Target, a protein adenylyltransferase: MLIDELLNKKEDIYKIVEKNKGSQVKVFGSTVTGNATDQSDIDILVKFRDDATLFDLVEIKLELESLLNKRVDVVSENGLKDNEIGNSIKRSAVLI

Starting minibinder, 84 residues: SKEKKLLEKRIDELFEELYDLEEEMIPKAIKKFGSEKEVEAIIETVKTHVNPYAQGEPTIKDYLDMIEIAEDFLKQIKEAIANQ

Folding the sequences together gives this model.
């Protein structure tokens, strides 16, 4: 899925994320690098309230998969560690 | 290295525990977890966070971070099961 196709659904994406204690939706991975295929997952980075749990991430994943008709991986920005992987994701992610 | 092998073993143990919890969650899916599809999404969300988009061999710190993440999510799953 191209980044432009995601932007067309931006309002619906934010409604789902904000209903589930999230904010600041970013996209990373193949969708941002231009290497995405029809089989590629969509990688979403979300900043969560401090009281969010695993189940808020899961609900967003399920609702976004229904909205976008594609596999979606939801990653908590708050949960990223200060390591090479976490910092690479934070640097490459694009706010939508 | 010997340290990395020990951390890998700990991660394997945590995934075994995750899959044991999956078996417990499935019978309870209708009431607590909504559906078997939600149980599957729980498992995939844990996997995504524990072994994310790494390229190359993980460092000792990477393994320690993965273990911390796995332990936290497993605690949340266990608490959800217990609050039935």
């Amino acid at each position: 899925m191209l980044i432009d196709e995601l932007l067309n659904k931006k309002e619906d994406i934010y409604k789902i994320v904000e209903k589930n204690k999230g904010s600041q939706v970013k996209v990373f991975g193949s969708t941002v690098t231009g290497n995405a295929t029809d089989q590629s997952d969509i990688d979403i980075l979300v900043k969560f309230r401090d009281d969010a749990t695993l189940f808020d991430l899961v609900e967003i994943k399920l609702e976004l998969e229904s909205l976008l008709n594609k596999r979606v991986d939801v990653v908590s920005e708050n949960g990223l560690k200060d390591n090479e992987i976490g910092n690479s994701i934070k640097r490459s992610a694009v706010l939508i | 290295s010997k340290e990395k092998k020990l951390l890998e073993k700990r991660i394997d143990e945590l995934f075994e525990e995750l899959y044991d919890l999956e078996e417990e969650m499935i019978p309870k899916a209708i009431k607590k977890f909504g559906s078997e599809k939600e149980v599957e999404a729980i498992i995939e969300t844990v996997k995504t966070h524990v072994n994310p988009y790494a390229q190359g061999e993980p460092t000792i710190k990477d393994y320690l971070d993965m273990i911390e993440i796995a332990e936290d999510f497993l605690k949340q799953i266990k608490e959800a099961i217990a609050n039935q």

The site centres on a target helix that exposes hydrophobic Leu54, Phe55, Leu57, Val58 and Leu62, bordered by Lys61. Nearby lie a strand bearing Asp73, Val75 and Ser76, and a loop running through Lys81 and Asn83 toward Ile85. The binder covers this surface mainly with its second and third helices. All complexes described here are computer models, and the binding outcomes are predicted from them, not measured. Each mutant is compared with its parent, the best design up to that point.

The first replacement, H49R, alters a histidine in binder helix 2 that rests on target Val75 and hydrogen-bonds to the Ser76 backbone. In the model, it renders the binder far less sticky toward the target. No reliable bound arrangement emerges, perhaps because arginine is too long or too strongly charged to settle against the strand.

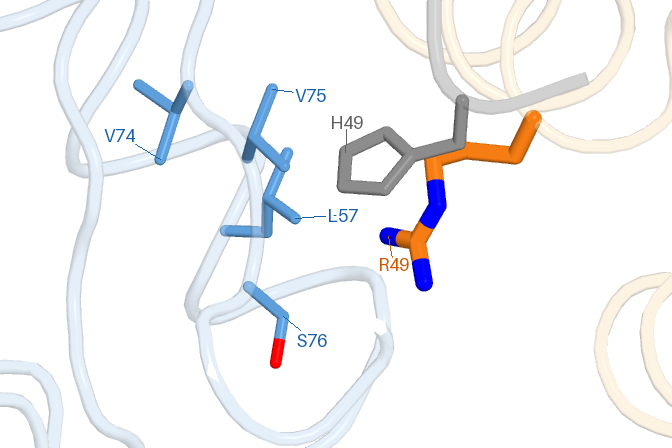
H49R beside target Leu57, Val74, Val75 and Ser76, with the old side chain gray, the new one orange and target residues blue. Here and below, any dashes link polar atoms that lie close in one sampled model; the description keeps to bonds found in a majority of the models.

D62E and Q76R change binder helix 3, where Asp62 grazes target Asn83 and Ile85, and Gln76 hydrogen-bonds to the target's Leu54 backbone. This mutant is predicted to bind far less avidly than the parent. It cannot be docked with confidence. Loss of the backbone bond is a plausible cause, though neither replacement is tested alone.

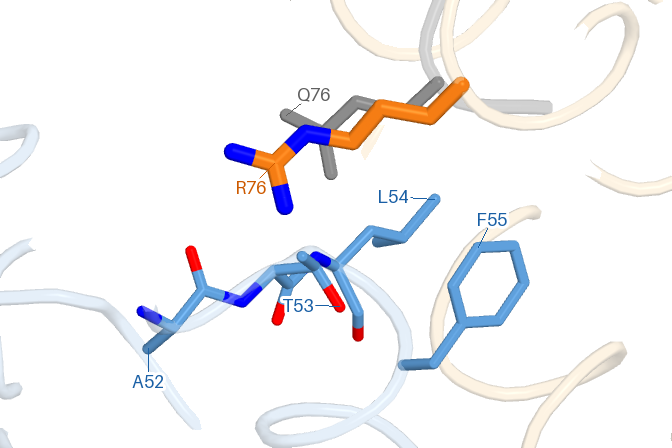
Q76R, overlaid on the parent's pose, near target Thr53, Leu54 and Phe55.

E40K and A41E replace binder Glu40, which has no steady partner, and Ala41, which lies against target Lys61 and Leu62. Placed in the parent, they shift predicted binding very unfavorably. The complex is poorly defined, so crowding at position 41 is only one possible explanation.

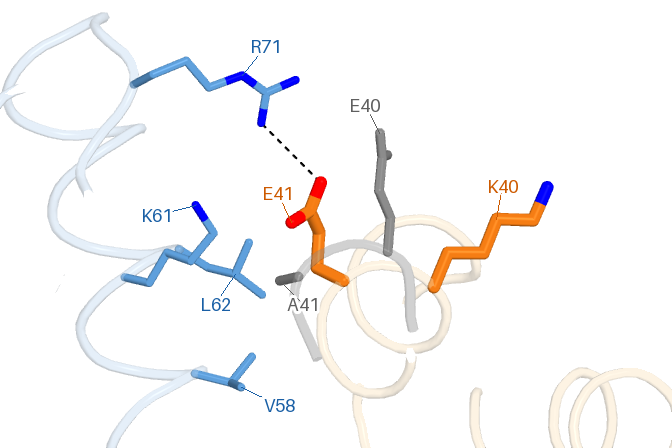
E40K and A41E with target Val58, Lys61, Leu62 and Arg71.

T48K and P52I replace binder residues that touch target Asp73 and Ile85, respectively. There is reason to expect that the pair makes binding stronger, and both are carried forward. Lys48 forms salt bridges with target Asp43 and Asp73 and leans on Val75, while Ile52 meets target Val75 and Ile89. Binder Tyr53 also engages the target loop. Charge pairing and hydrophobic packing may both contribute, in unknown shares.

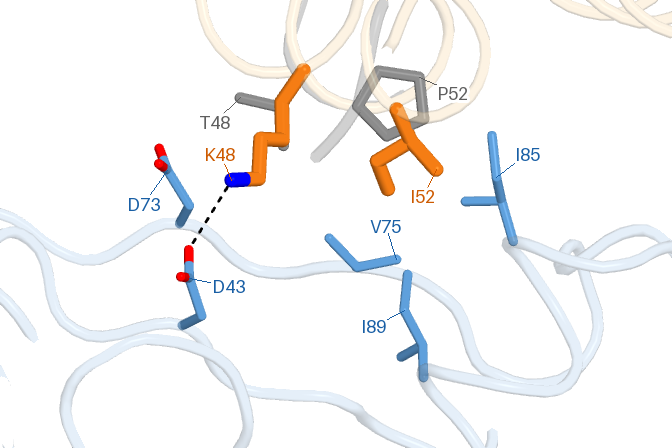
T48K and P52I with target Asp43, Asp73, Val75, Ile85 and Ile89.

H49N returns to the histidine that contacts target Val75 and Ser76. The modeled complex suggests essentially unchanged binding, and the parent stays. Asn49 keeps the Val75 contact and hydrogen-bonds to the target backbone at Val74 and Ser76. A compact, neutral residue apparently fits where arginine does not.

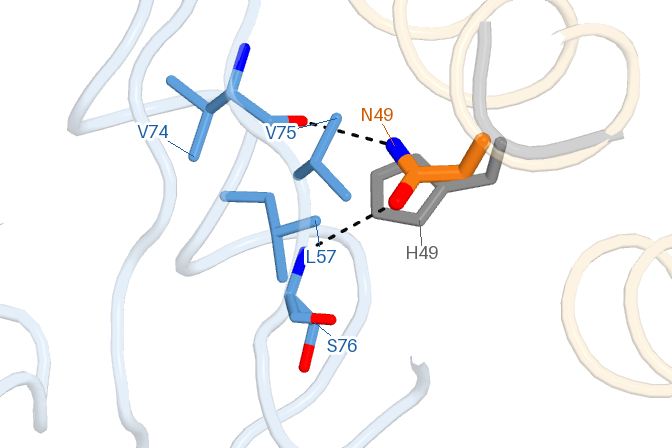
H49N with target Leu57, Val74, Val75 and Ser76.

I42W and Q76I are built into the parent together. Binder Ile42 sits against target Phe55 and Val58, and Gln76 bonds to the target's Leu54 backbone. The mutant is predicted to be much the weaker binder, with no dependable bound geometry. Tryptophan may be too bulky, and isoleucine cannot make the side-chain hydrogen bond; either could be responsible.

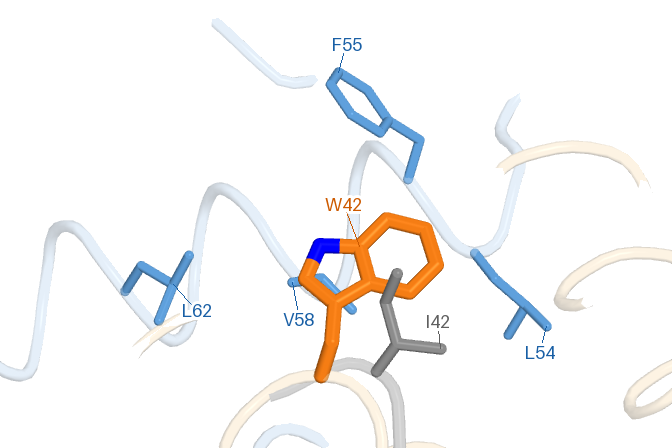
I42W with target Leu54, Phe55, Val58 and Leu62.

F73M exchanges a ring in binder helix 3 that presses on target Leu54. By prediction, it renders the binder no more or less sticky, and Phe73 stays. Methionine reaches the same leucine, suggesting that hydrophobic contact matters more here than aromaticity.

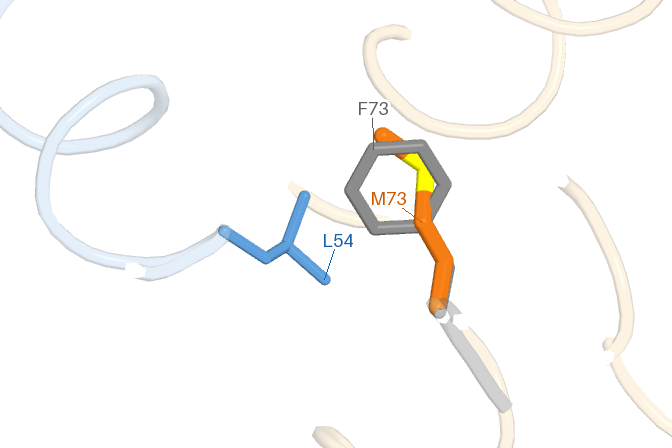
F73M beside target Leu54.

V46R replaces another neighbor of target Leu54, this one in binder helix 2. The mutant is expected to bind far less avidly than the parent. No convincing complex forms, probably because a long, charged side chain is hard to bury against leucine.

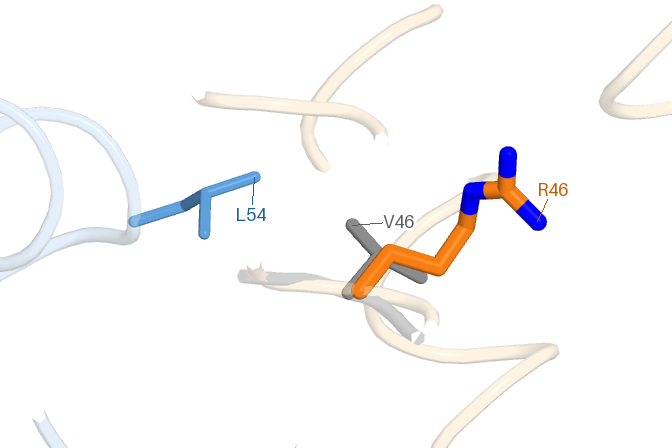
V46R beside target Leu54.

A41E and I52V alter binder Ala41, against target Lys61 and Leu62, and binder Ile52, against target Val75 and Ile89. Placed in the parent, they shift computed binding unfavorably. Glu41 gains salt bridges to target Lys61 and Arg71 but approaches the like-charged Glu65, while Val52 only brushes target Ile85 and Ile89. Repulsion, lost packing or both may outweigh the new bridges.

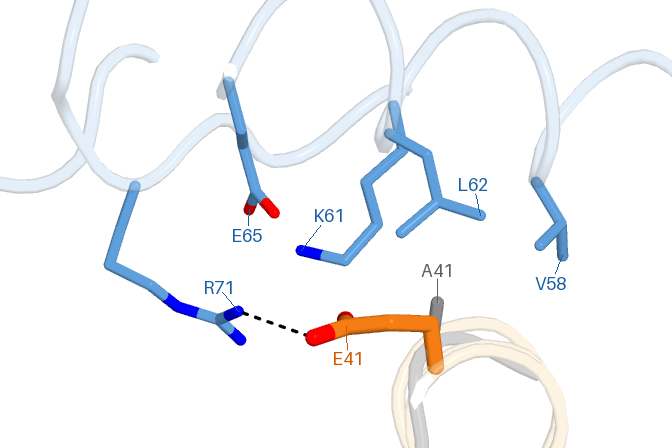
A41E with target Lys61, Leu62, Glu65 and Arg71.

Y53N replaces a binder tyrosine that lies across target Lys81, Asn83 and Ile85 and bonds to the Lys81 backbone. Binding is expected to be neither stronger nor weaker, so Tyr53 remains. Asn53 hydrogen-bonds to target Asn83 and binder Gln55 picks up target Ile85, which may compensate for the ring.

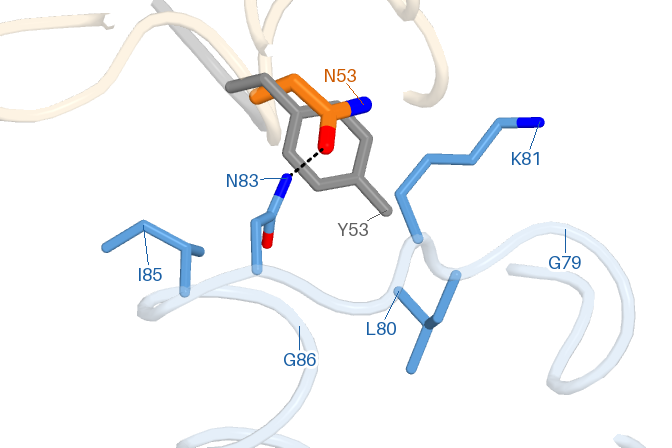
Y53N with target Lys81, Asn83 and Ile85.

E68H changes the helix 3 glutamate that pairs with target Lys81. The modeled complex suggests no real change in binding, and the parent stands. His68 finds no lasting contact, so the salt bridge seems to contribute little, as is common for ion pairs exposed to water.

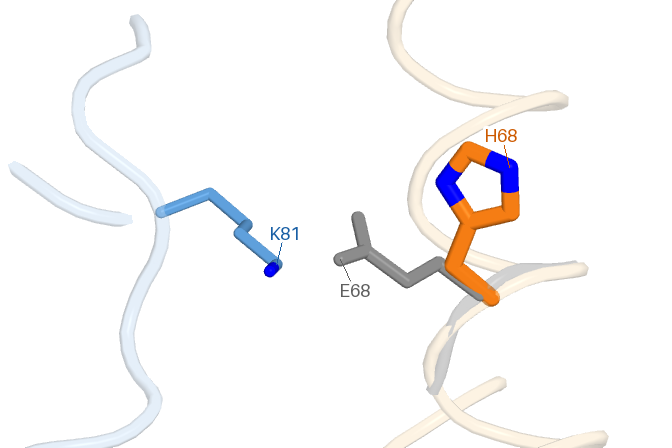
E68H near target Lys81.

K28V replaces a lysine in binder helix 1 that has no consistent contact with the target. The mutant is predicted to be the stronger binder and becomes the parent. Val28 and binder Lys32 now meet target Phe55, while binder Phe33 reaches target Val58 and Glu59. The nonpolar side chain probably helps helix 1 close over the hydrophobic patch.

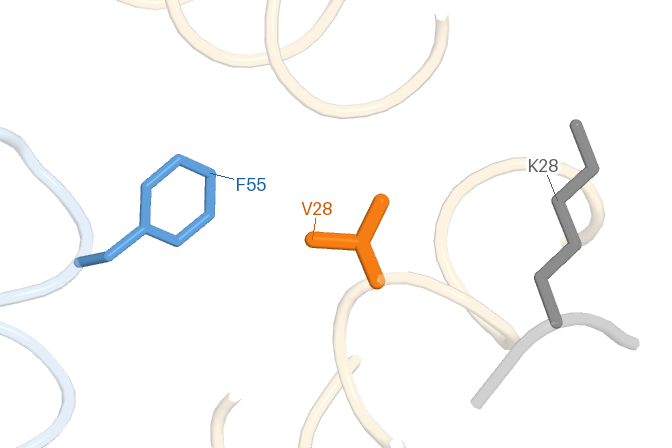
K28V beside target Phe55, with the old binder overlaid on the new pose.

Y53I revisits the tyrosine spanning target Lys81, Asn83 and Ile85. In the model, it leaves the binder about as sticky as before and is not retained. Ile53 touches Lys81 and bonds through its backbone to Asn83, while binder Ile52 and Gln55 reach target Phe28 and Ile85, respectively. The loop appears to accept several arrangements.

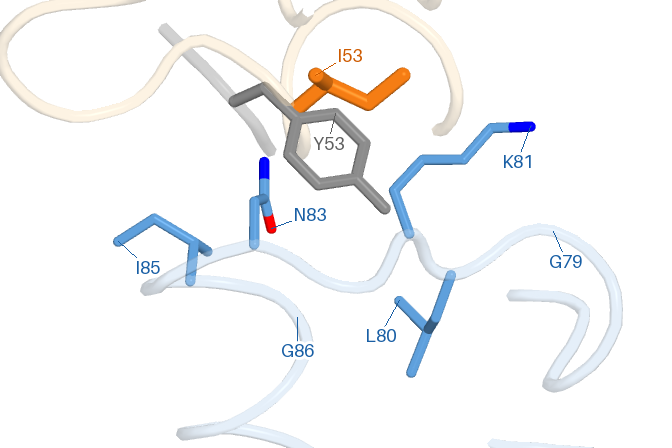
Y53I with target Lys81, Asn83 and Ile85.

I52E and E68Q replace the isoleucine on target Val75 and Ile89 and the glutamate paired with target Lys81. This mutant is predicted to bind less avidly than the parent. Glu52 touches target Ile85 instead, Gln68 has no steady partner, and binder Glu44 loses its salt bridge to target Lys61. Since E68H gives up the Lys81 bridge without evident cost, charge at position 52 is the likelier cause.

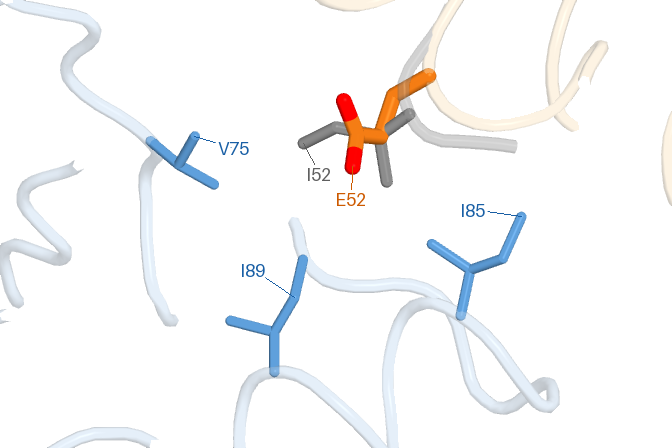
I52E with target Val75, Ile85 and Ile89.

I30L alters a residue of binder helix 1 that lies away from the target. Placed in the parent, it leaves predicted binding where it was, and Ile30 stays. Leucine is likewise out of contact, which presumably explains the indifference.

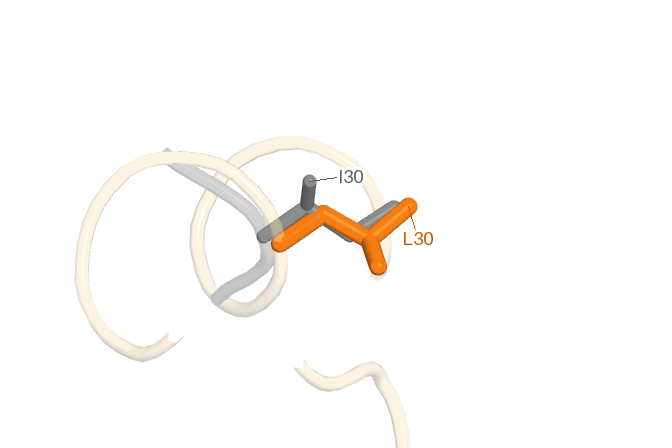
I30L, with no target residue close enough to draw.

E38A shortens a helix 2 glutamate that rests on target Leu62. There is reason to expect stronger binding, and the replacement is carried forward. Ala38 scarcely reaches Leu62, while binder Glu44 regains packing against target Lys61. These contacts do not fully explain the gain; removing a charge beside a hydrophobic surface may help.

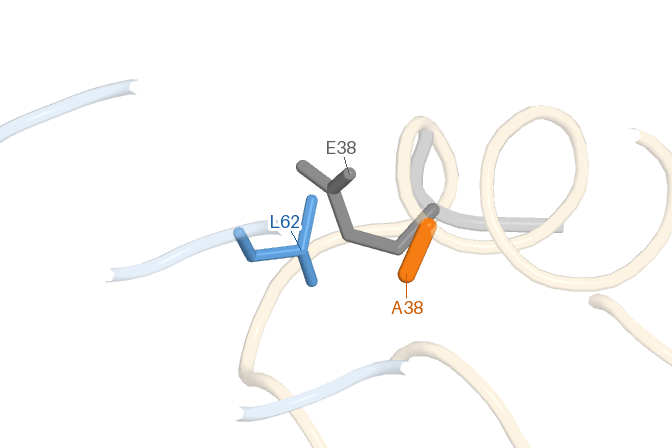
E38A beside target Leu62.

Y53I is now made in the Ala38 parent, where the tyrosine still covers target Lys81, Asn83 and Ile85. The modeled complex suggests that binding neither tightens nor loosens, and Tyr53 is kept. Ile53 holds only Lys81 and binder Glu68 loses its salt bridge, but binder Ile52 gains target Phe28 and Leu80, possibly an even trade.

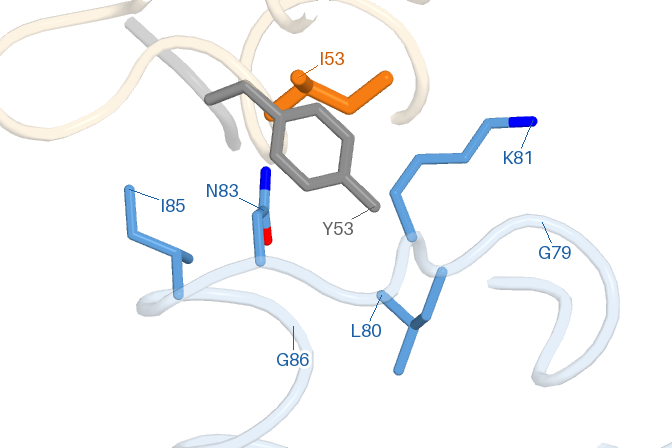
Y53I with target Leu80, Lys81, Asn83 and Ile85.

H49I replaces the histidine that now touches target Leu57 and Val75 and bonds to the Ser76 backbone. The mutant is predicted to be neither the stronger nor the weaker binder, so His49 remains. Ile49 keeps only the Val75 contact, implying that the hydrogen bond is dispensable.

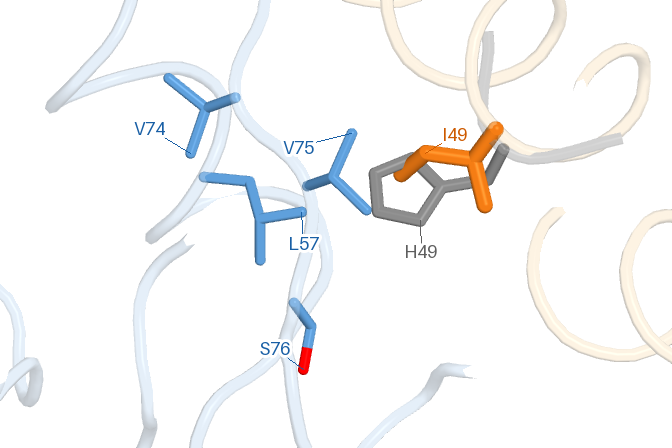
H49I with target Leu57, Val74, Val75 and Ser76.

The best design overall carries K28V, E38A, T48K and P52I. Its interface is modeled with confidence, and it is predicted to bind far better than the start.

Its sequence: SKEKKLLEKRIDELFEELYDLEEEMIPVAIKKFGSEKAVEAIIETVKKHVNIYAQGEPTIKDYLDMIEIAEDFLKQIKEAIANQ

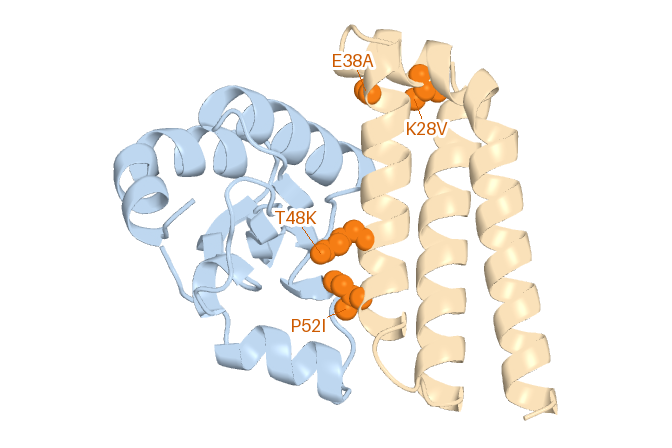
The whole final complex, with the target pale blue, the binder pale orange and side chains that differ from the start as orange spheres.

The predictions favor a binder that covers the target's Leu54, Phe55 and Val58 with nonpolar side chains, supplied by binder Val28, Phe33, Ile42, Val46 and either phenylalanine or methionine at 73. They also favor lysine at binder position 48, facing target Asp43 and Asp73, together with isoleucine at 52, reaching target Val75 and Ile89. Near target Leu62, alanine is preferred to glutamate at binder position 38. Binder Ala41 and the backbone-bonding Gln76 seem worth keeping, although that evidence comes only from double mutants.

Elsewhere on the binder there is latitude: position 49 accepts histidine, asparagine or isoleucine, position 53 accepts tyrosine, asparagine or isoleucine, and the salt bridge from 68 appears optional. The models argue against arginine at 46 or 49 and, more tentatively, against a very bulky residue at 42 or a shorter or acidic one at 52.